Redesigning a nanobody interface on a nucleotidyltransferase domain

This site posed a mixed chemical problem: a binder had to cover exposed aromatic rings while accommodating the acidic side chains and backbone polar groups around them. The target was a nucleotidyltransferase domain protein from the Terrabacteria group, and the binder was a nanobody. All structures and binding outcomes here were computed, and none was checked by experiment.

Target sequence: MKGGVFMVYSISDLKNLIIPIIKKYKAENAILFGSHARNQATSDSDIDLIVIGGNTFDPTDIFAIAEDLYEQSGKKVDVYEINEINENTPLYFSIMKEGIRLE

Starting nanobody: EVQLVESGGRLVRTGGSLRLSCAASGSTFSKFDYGWFRQAPGKEREVVALIRRIVGATWHADFVKGRFTISRDNAKNTVYLQMNSLKPEDTAVYYCAAGPPGRTRFYWGQGTQVTVSS

Structure prediction before any mutation:
Amino acid sequence: MKGGVFMVYSISDLKNLIIPIIKKYKAENAILFGSHARNQATSDSDIDLIVIGGNTFDPTDIFAIAEDLYEQSGKKVDVYEINEINENTPLYFSIMKEGIRLE
Amino acid sequence: EVQLVESGGRLVRTGGSLRLSCAASGSTFSKFDYGWFRQAPGKEREVVALIRRIVGATWHADFVKGRFTISRDNAKNTVYLQMNSLKPEDTAVYYCAAGPPGRTRFYWGQGTQVTVSS
């Protein structure tokens, strides 16, 4: 019987999933945005995540973070690093409006 | 199944400018992230710039910040790297890379040689 694979993750569940993984790659923090941050996620919703990597963070590790998160959650994860986010764009305003810092 | 063809690499003087192009085919261009990487002889390949499929997300390495600009034209299925204020240290083979979202396996072009003379 299938179970948790098709559930919607709570913010608390997302913290428990995400924080250990980003720390594995030496990132400082993360910001959740998108449908999960708006409390509008369904079982088909992607996880949208901003990583705050810091000065020593390898920017290509965002792809490894996304892959690890997919392997643990079964959900598609879009991962960005905070320095990728260009100011005054729709993406920037979405994050500013609805972003939830996970630490 | 994505094919990437880089072009525009050539010999240029210090302080000069050059634009690299990466033509993509074989899959839906707008659904991929792209990057430029470079490799000088005897050195490891390093990331130069990234551009995501969502408008408003780009990244440039500190060693090119303010000098290089990545861009994409979804109508032309092409990724660009505008290179200004070139230095001899920028001499390398430049590679275009394409990645499906959330994966670490990239598709790579064959590279284009950029040589910056004194």
């Amino acid at each position: 019987m299938k179970g948790g694979v098709f559930m919607v993750y709570s913010i608390s569940d997302l913290k428990n999933l995400i924080i250990p993984i980003i720390k594995k790659y030496k990132a400082e923090n993360a910001i959740l945005f998108g449908s999960h941050a708006r409390n509008q996620a369904t079982s088909d919703s992607d996880i949208d995540l901003i990583v705050i990597g810091g000065n020593t963070f390898d920017p290509t590790d965002i792809f490894a973070i996304a892959e690890d998160l997919y392997e643990q959650s079964g959900k598609k994860v879009d991962v960005y690093e905070i320095n990728e986010i260009n100011e005054n764009t729709p993406l920037y305003f979405s994050i500013m409006k609805e972003g939830i810092r996970l630490e | 199944e994505v094919q990437l063809v880089e072009s525009g690499g050539r010999l240029v003087r210090t302080g000069g400018s050059l634009r690299l192009s990466c033509a993509a085919s074989g899959s839906t261009f707008s659904k991929f992230d792209y990057g430029w990487f470079r490799q000088a002889p005897g050195k490891e390949r390093e990331v130069v710039a990234l551009i995501r499929r969502i408008v408003g997300a780009t990244w440039h390495a500190d060693f090119v910040k303010g000098r290089f600009t990545i861009s994409r034209d979804n109508a032309k299925n092409t990724v660009y790297l505008q290179m200004n204020s070139l230095k001899p240290e920028d001499t390398a083979v430049y590679y275009c890379a394409a990645g499906p979202p959330g994966r670490t396996r990239f598709y790579w072009g064959q590279g284009t040689q950029v040589t910056v003379s004194s």

Numbering runs sequentially along each chain, without an antibody scheme. Initially, the binder's CDR2 lay along target D78, Y80, E84 and N86, its CDR3 met the helix bearing target F63, E67 and Y70, and framework residues F37 and V47 rested against target T60. Each step made replacements in the best design so far, called the template, and was compared with it.

1. With I54R and T104H, the predicted grip on the target tightened. In CDR2, arginine kept the isoleucine's packing against target Y80 and L91 and added salt bridges to target D48 and D78. In CDR3, histidine still lay against target F63, A64 and E67, but hydrogen-bonded to E67 through its backbone. The new charge pairing was a plausible cause, although neither replacement was tested alone. Both entered the template.

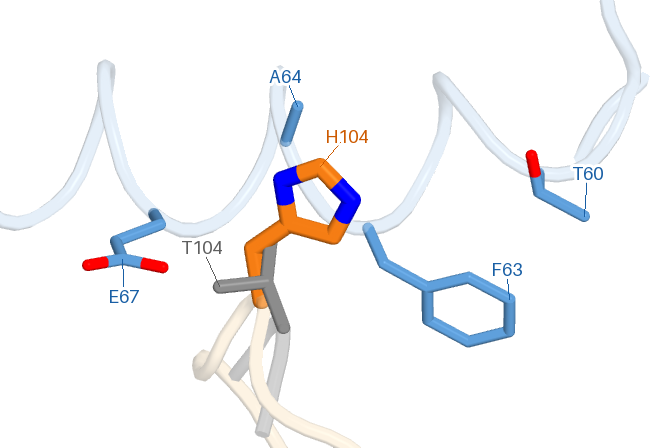
T104H beside target T60, F63, A64 and E67, with the old side chain gray, the new one orange and target residues blue. Dashes in these pictures mark polar contacts in a single prediction; the discussion ignores those that don't recur across predictions.

2. For the T58G variant, the interface was predicted to bind far worse. This CDR2 residue kept its backbone pairing with target E84 but lost the threonine's hydrogen bond to target N86. Binder D33, F37 and W59 also lost packing contacts, suggesting that the missing hydroxyl and a more flexible backbone disturbed the wider fit.

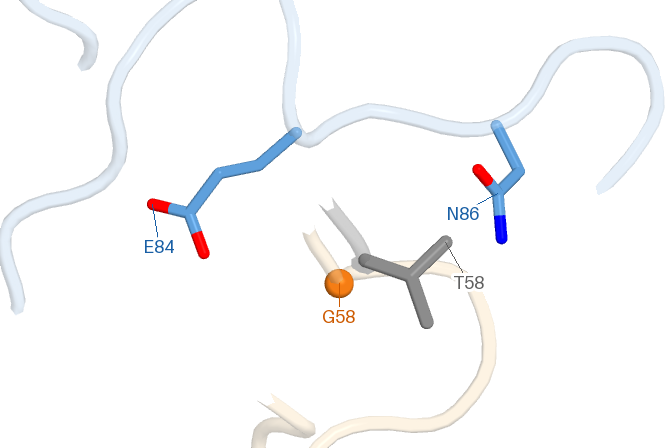
T58G with target E84 and N86.

3. G56L and F106Y left the nanobody a much weaker binder in the prediction. In the template, the G56 backbone in CDR2 hydrogen-bonded to target N86, and F106 in CDR3 lay against target F63. The variant could not be placed reliably on the target, so there were no new contacts to interpret.

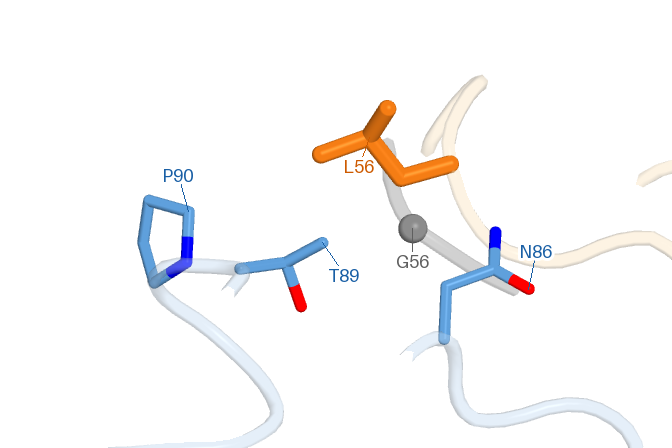
G56L near target N86, T89 and P90.

4. The modelled grip of the G102Y and H104S variant tightened. Within CDR3, G102 had only grazed target E67, whereas tyrosine reached target K76 and V77 and hydrogen-bonded to target D46. S104 preserved the histidine's contacts and added a side-chain hydrogen bond to target E67, while binder R103 settled against target Y70. Either replacement could have helped, and both were carried forward.

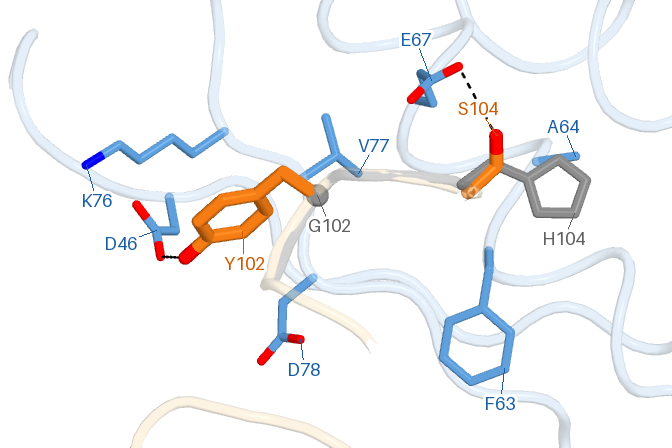
H104S and G102Y among target D46, F63, E67, K76 and V77.

5. For the R54N and Y102K variant, the computed interface bound far worse. No dependable binding arrangement emerged. The replacements removed both the arginine that paired with target D48 and D78 and the ring that covered target K76 and V77. A lysine near target K76 might also have been repelled, but these effects could not be separated.

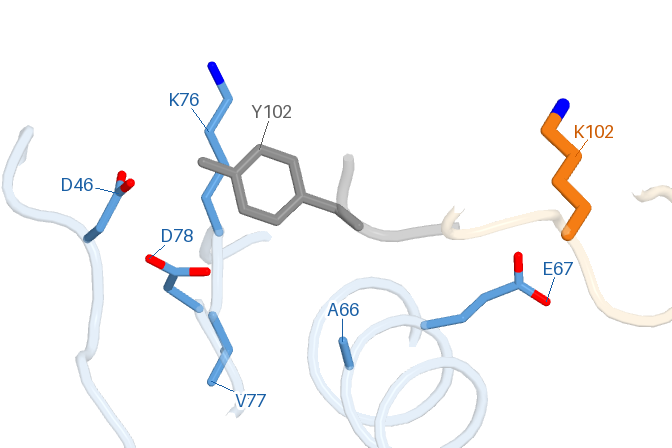
Y102K laid onto the earlier design's pose, near target D46, E67, K76 and V77.

6. R54T with G56S made the nanobody a weaker predicted binder. T54 merely brushed target Y80, giving up the arginine's salt bridges and its packing against target L91. S56 retained a hydrogen bond from its backbone to target N86 but lost the backbone-to-backbone pairing. Shorter reach and an altered CDR2 backbone could each have contributed.

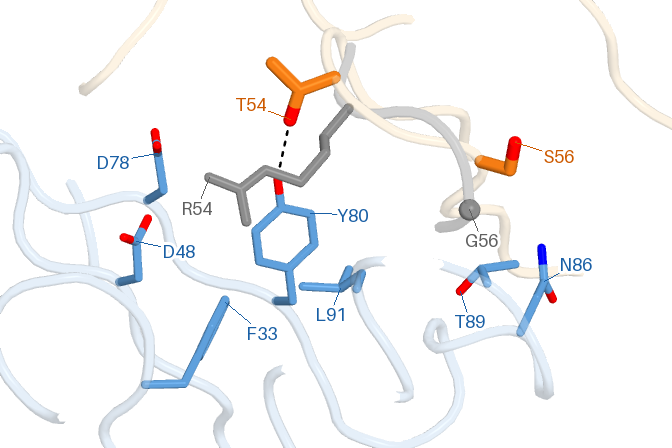
G56S and R54T with target D48, D78, Y80, N86 and L91.

7. The predicted grip of the R53S and T58E variant loosened sharply. In CDR2, serine gave up the salt bridge to target D78 and found no lasting contact. E58 kept the hydrogen bonds to target E84 and N86, but neighbouring binder residues G56 and W59 lost contacts. Removing a positive charge and adding a negative one probably suited this acidic surface poorly.

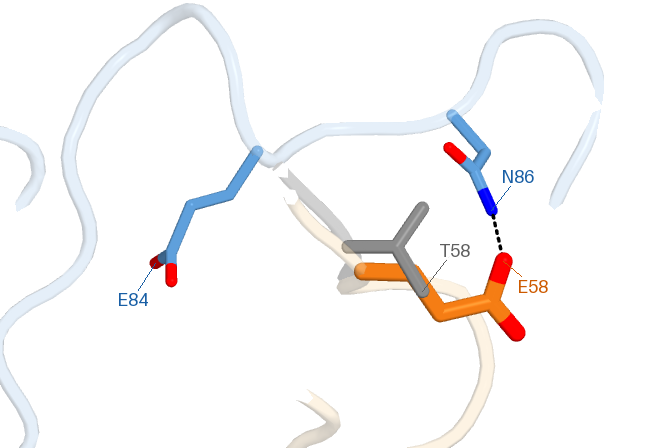
T58E beside target E84 and N86.

8. With R54N and A57L, the interface was expected to bind much worse. The complex could not be modelled with confidence. In the template, binder R54 and A57 both lay against target Y80, so lost charge pairing at the first position and crowding at the second were possible causes.

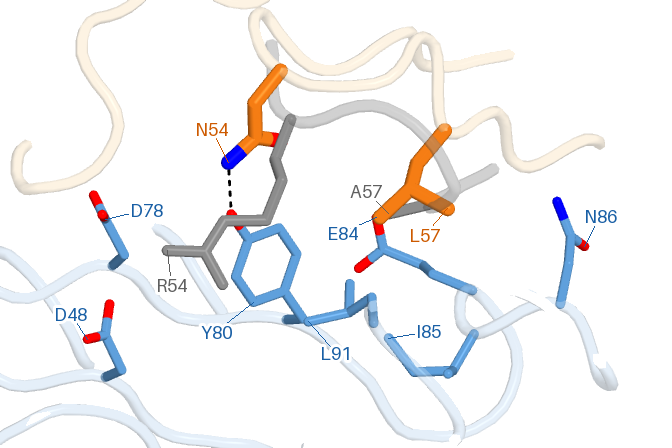
R54N and A57L among target D48, D78, Y80, I85 and L91.

9. F106Y left the nanobody a far weaker binder by computation. The ring still met target F63, while binder W59 lost contact with target N83 and binder R52 gained a salt bridge to target D78. These shifts did not explain so large a loss, though the added hydroxyl may have been costly to bury.

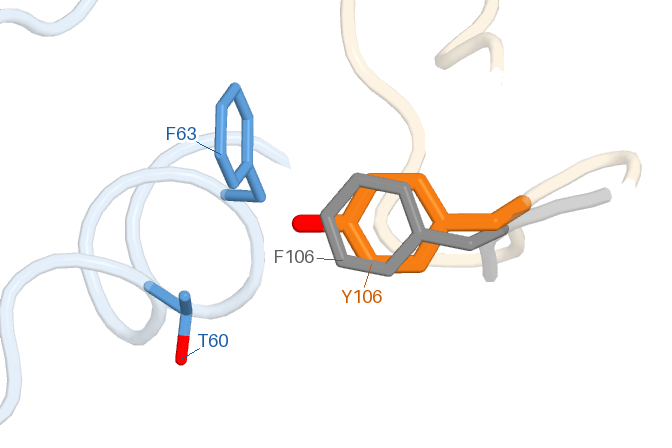
F106Y with target T60 and F63.

10. The modelled grip of the A57M variant loosened greatly. Alanine had touched target Y80, and methionine extended to target I85 and L91 as well, yet binder L50 came away from target F63. The longer side chain may have gained local packing at the expense of how CDR2 sat as a whole.

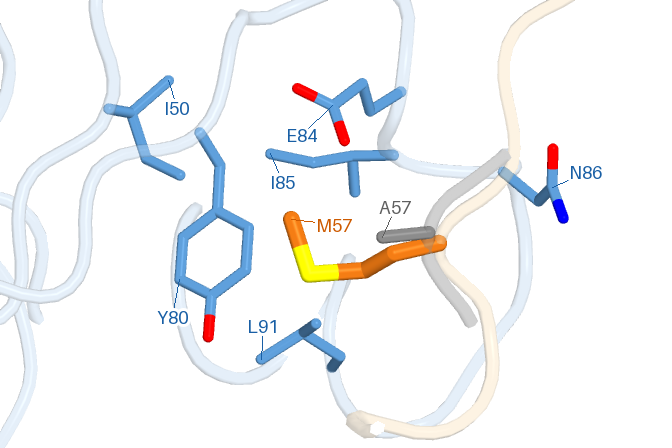
A57M near target Y80, I85 and L91.

11. For the R52F and T58S variant, predicted binding at the interface was worse. In CDR2, phenylalanine kept the packing against target F63, Y80 and E84 and added target I62. It could not replace the arginine's salt bridge to target E84 or its hydrogen bond to the target V79 backbone. S58 preserved the threonine's hydrogen bonds, so the visible polar losses here lay at position 52, though neither replacement was isolated.

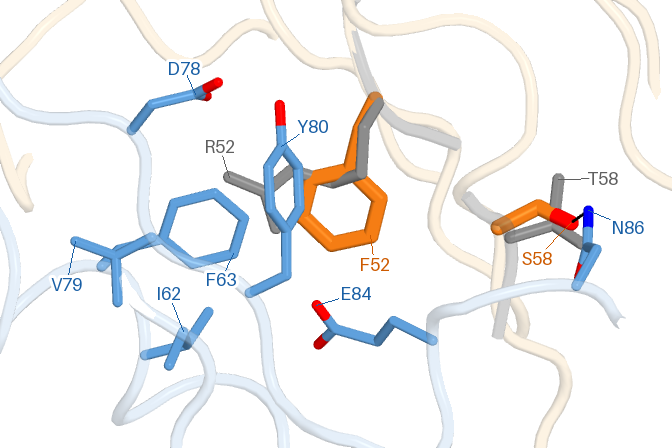
R52F and T58S with target I62, F63, V79, Y80, E84 and N86.

12. D33Y and R103N left a much weaker predicted binder. D33 in CDR1 had rested against target F63, and R103 in CDR3 against target Y70. With no trustworthy placement of the variant, it remained uncertain whether a bulky ring near target F63, the shortened CDR3 side chain or their combination was responsible.

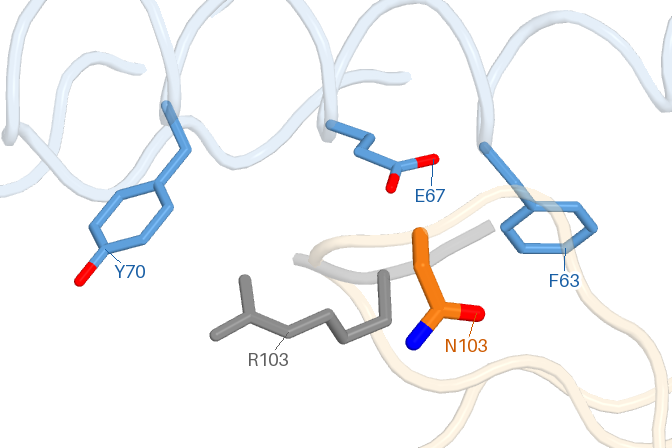
R103N near target F63, E67 and Y70.

13. With R103G, the computed grip loosened markedly. Glycine lost the packing against target Y70 and only skimmed target F63 and E67. Its neighbours suffered too: binder Y102 let go of target D46 and V77, and binder S104 of target A64. This suggested that glycine made CDR3 too flexible to hold them in place.

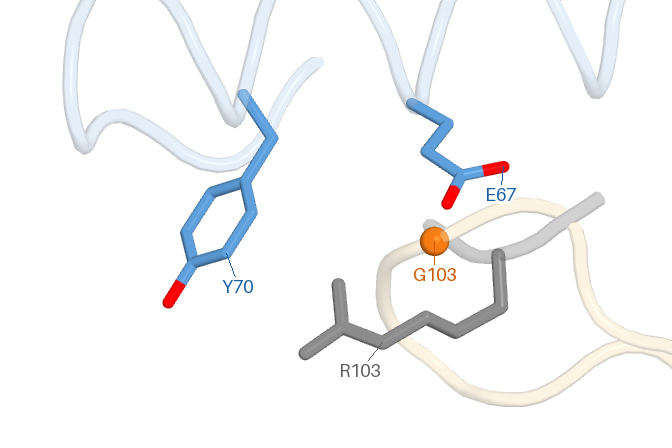
R103G beside target E67 and Y70.

14. For the G99V variant, the interface was predicted to bind better. This CDR3 glycine had made no persistent contact, whereas valine packed against target F63, and binder L50 gained contact with target P59. The added nonpolar packing apparently outweighed the loss of binder R54's salt bridge to target D48 and binder Y102's hydrogen bond to target D46. V99 joined the template.

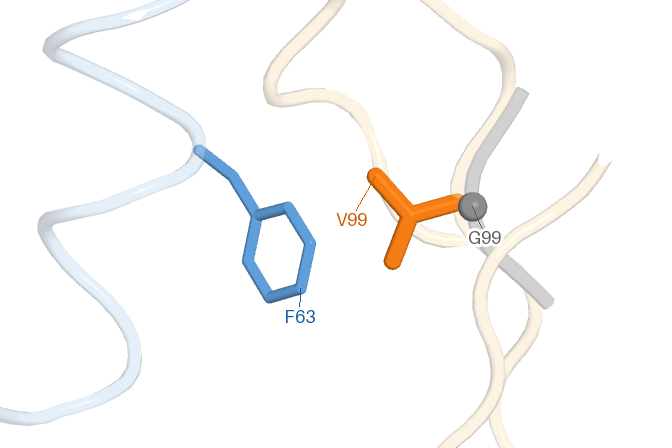
G99V with target F63.

15. D33E with R52G left the nanobody a far weaker binder in the model. E33 made only glancing contact with target F63, where aspartate had packed. G52 lost the arginine's packing and polar bonds, scarcely reaching target Y80, and binder G56 lost its backbone pairing with target N86. A gap between the target's aromatic rings was a plausible cause, but either replacement could have contributed.

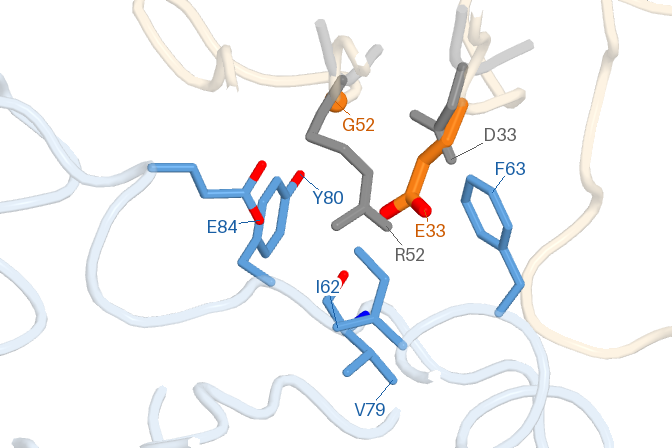
R52G and D33E among target F63, V79, Y80 and E84.

16. The predicted grip of the R103N variant neither tightened nor loosened appreciably. Asparagine gave up the packing against target Y70 and a salt bridge to target E71. In possible compensation, binder R54 regained target D48, and binder Y102 hydrogen-bonded to target D46 and D78. Arginine was thus dispensable here, consistent with a backbone effect in step 13, although that step used an earlier template. The replacement was not kept.

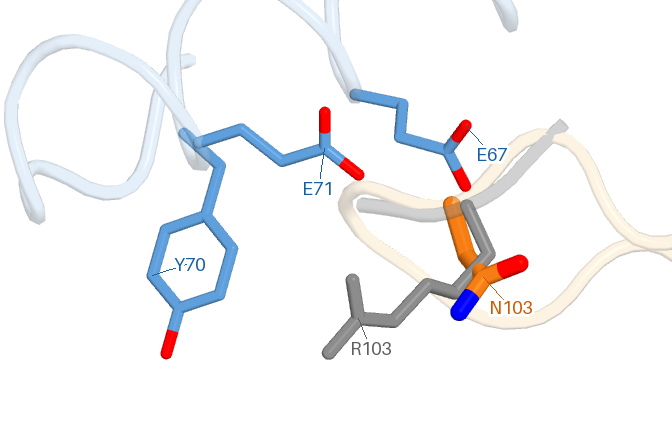
R103N with target E67, Y70 and E71.

The best design came from step 14 and carried I54R, G99V, G102Y and T104S relative to the start. It was predicted to bind far better than the starting nanobody, with a confidently modelled interface.

Final nanobody: EVQLVESGGRLVRTGGSLRLSCAASGSTFSKFDYGWFRQAPGKEREVVALIRRRVGATWHADFVKGRFTISRDNAKNTVYLQMNSLKPEDTAVYYCAAVPPYRSRFYWGQGTQVTVSS

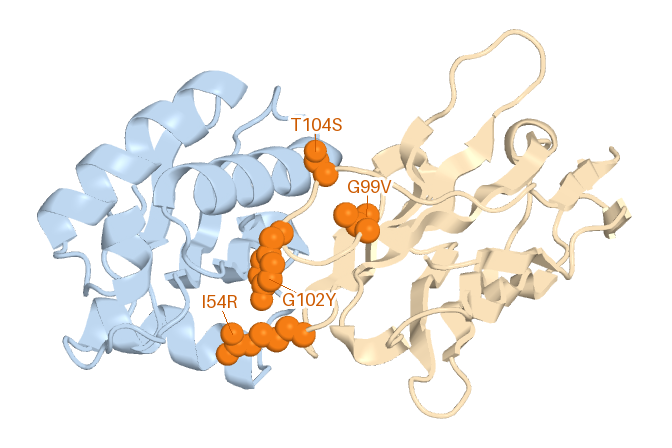
The whole final complex, with the target pale blue, the binder pale orange and side chains that differ from the start as orange spheres.

In CDR2, the predictions favored long, positively charged side chains that could meet the target's acids and cover its rings. Binder R52 served target F63, Y80 and E84, while binder R53 and R54 paired with target D78. The stretch beside target E84 and N86 did best with glycine at binder position 56, a small alanine at 57 and a hydrogen-bonding threonine at 58. Within CDR2, only positions 57 and 58 were tested by single replacements.

In CDR3, the predictions favored nonpolar cover for target F63 from binder V99 and F106, along with the combination of an aromatic Y102 and a small, polar S104. Binder position 103 accepted arginine or asparagine. The changes to avoid, on this computed evidence, were removing the CDR2 arginines, enlarging binder position 57, adding a hydroxyl at 106 and placing glycine at 58 or 103.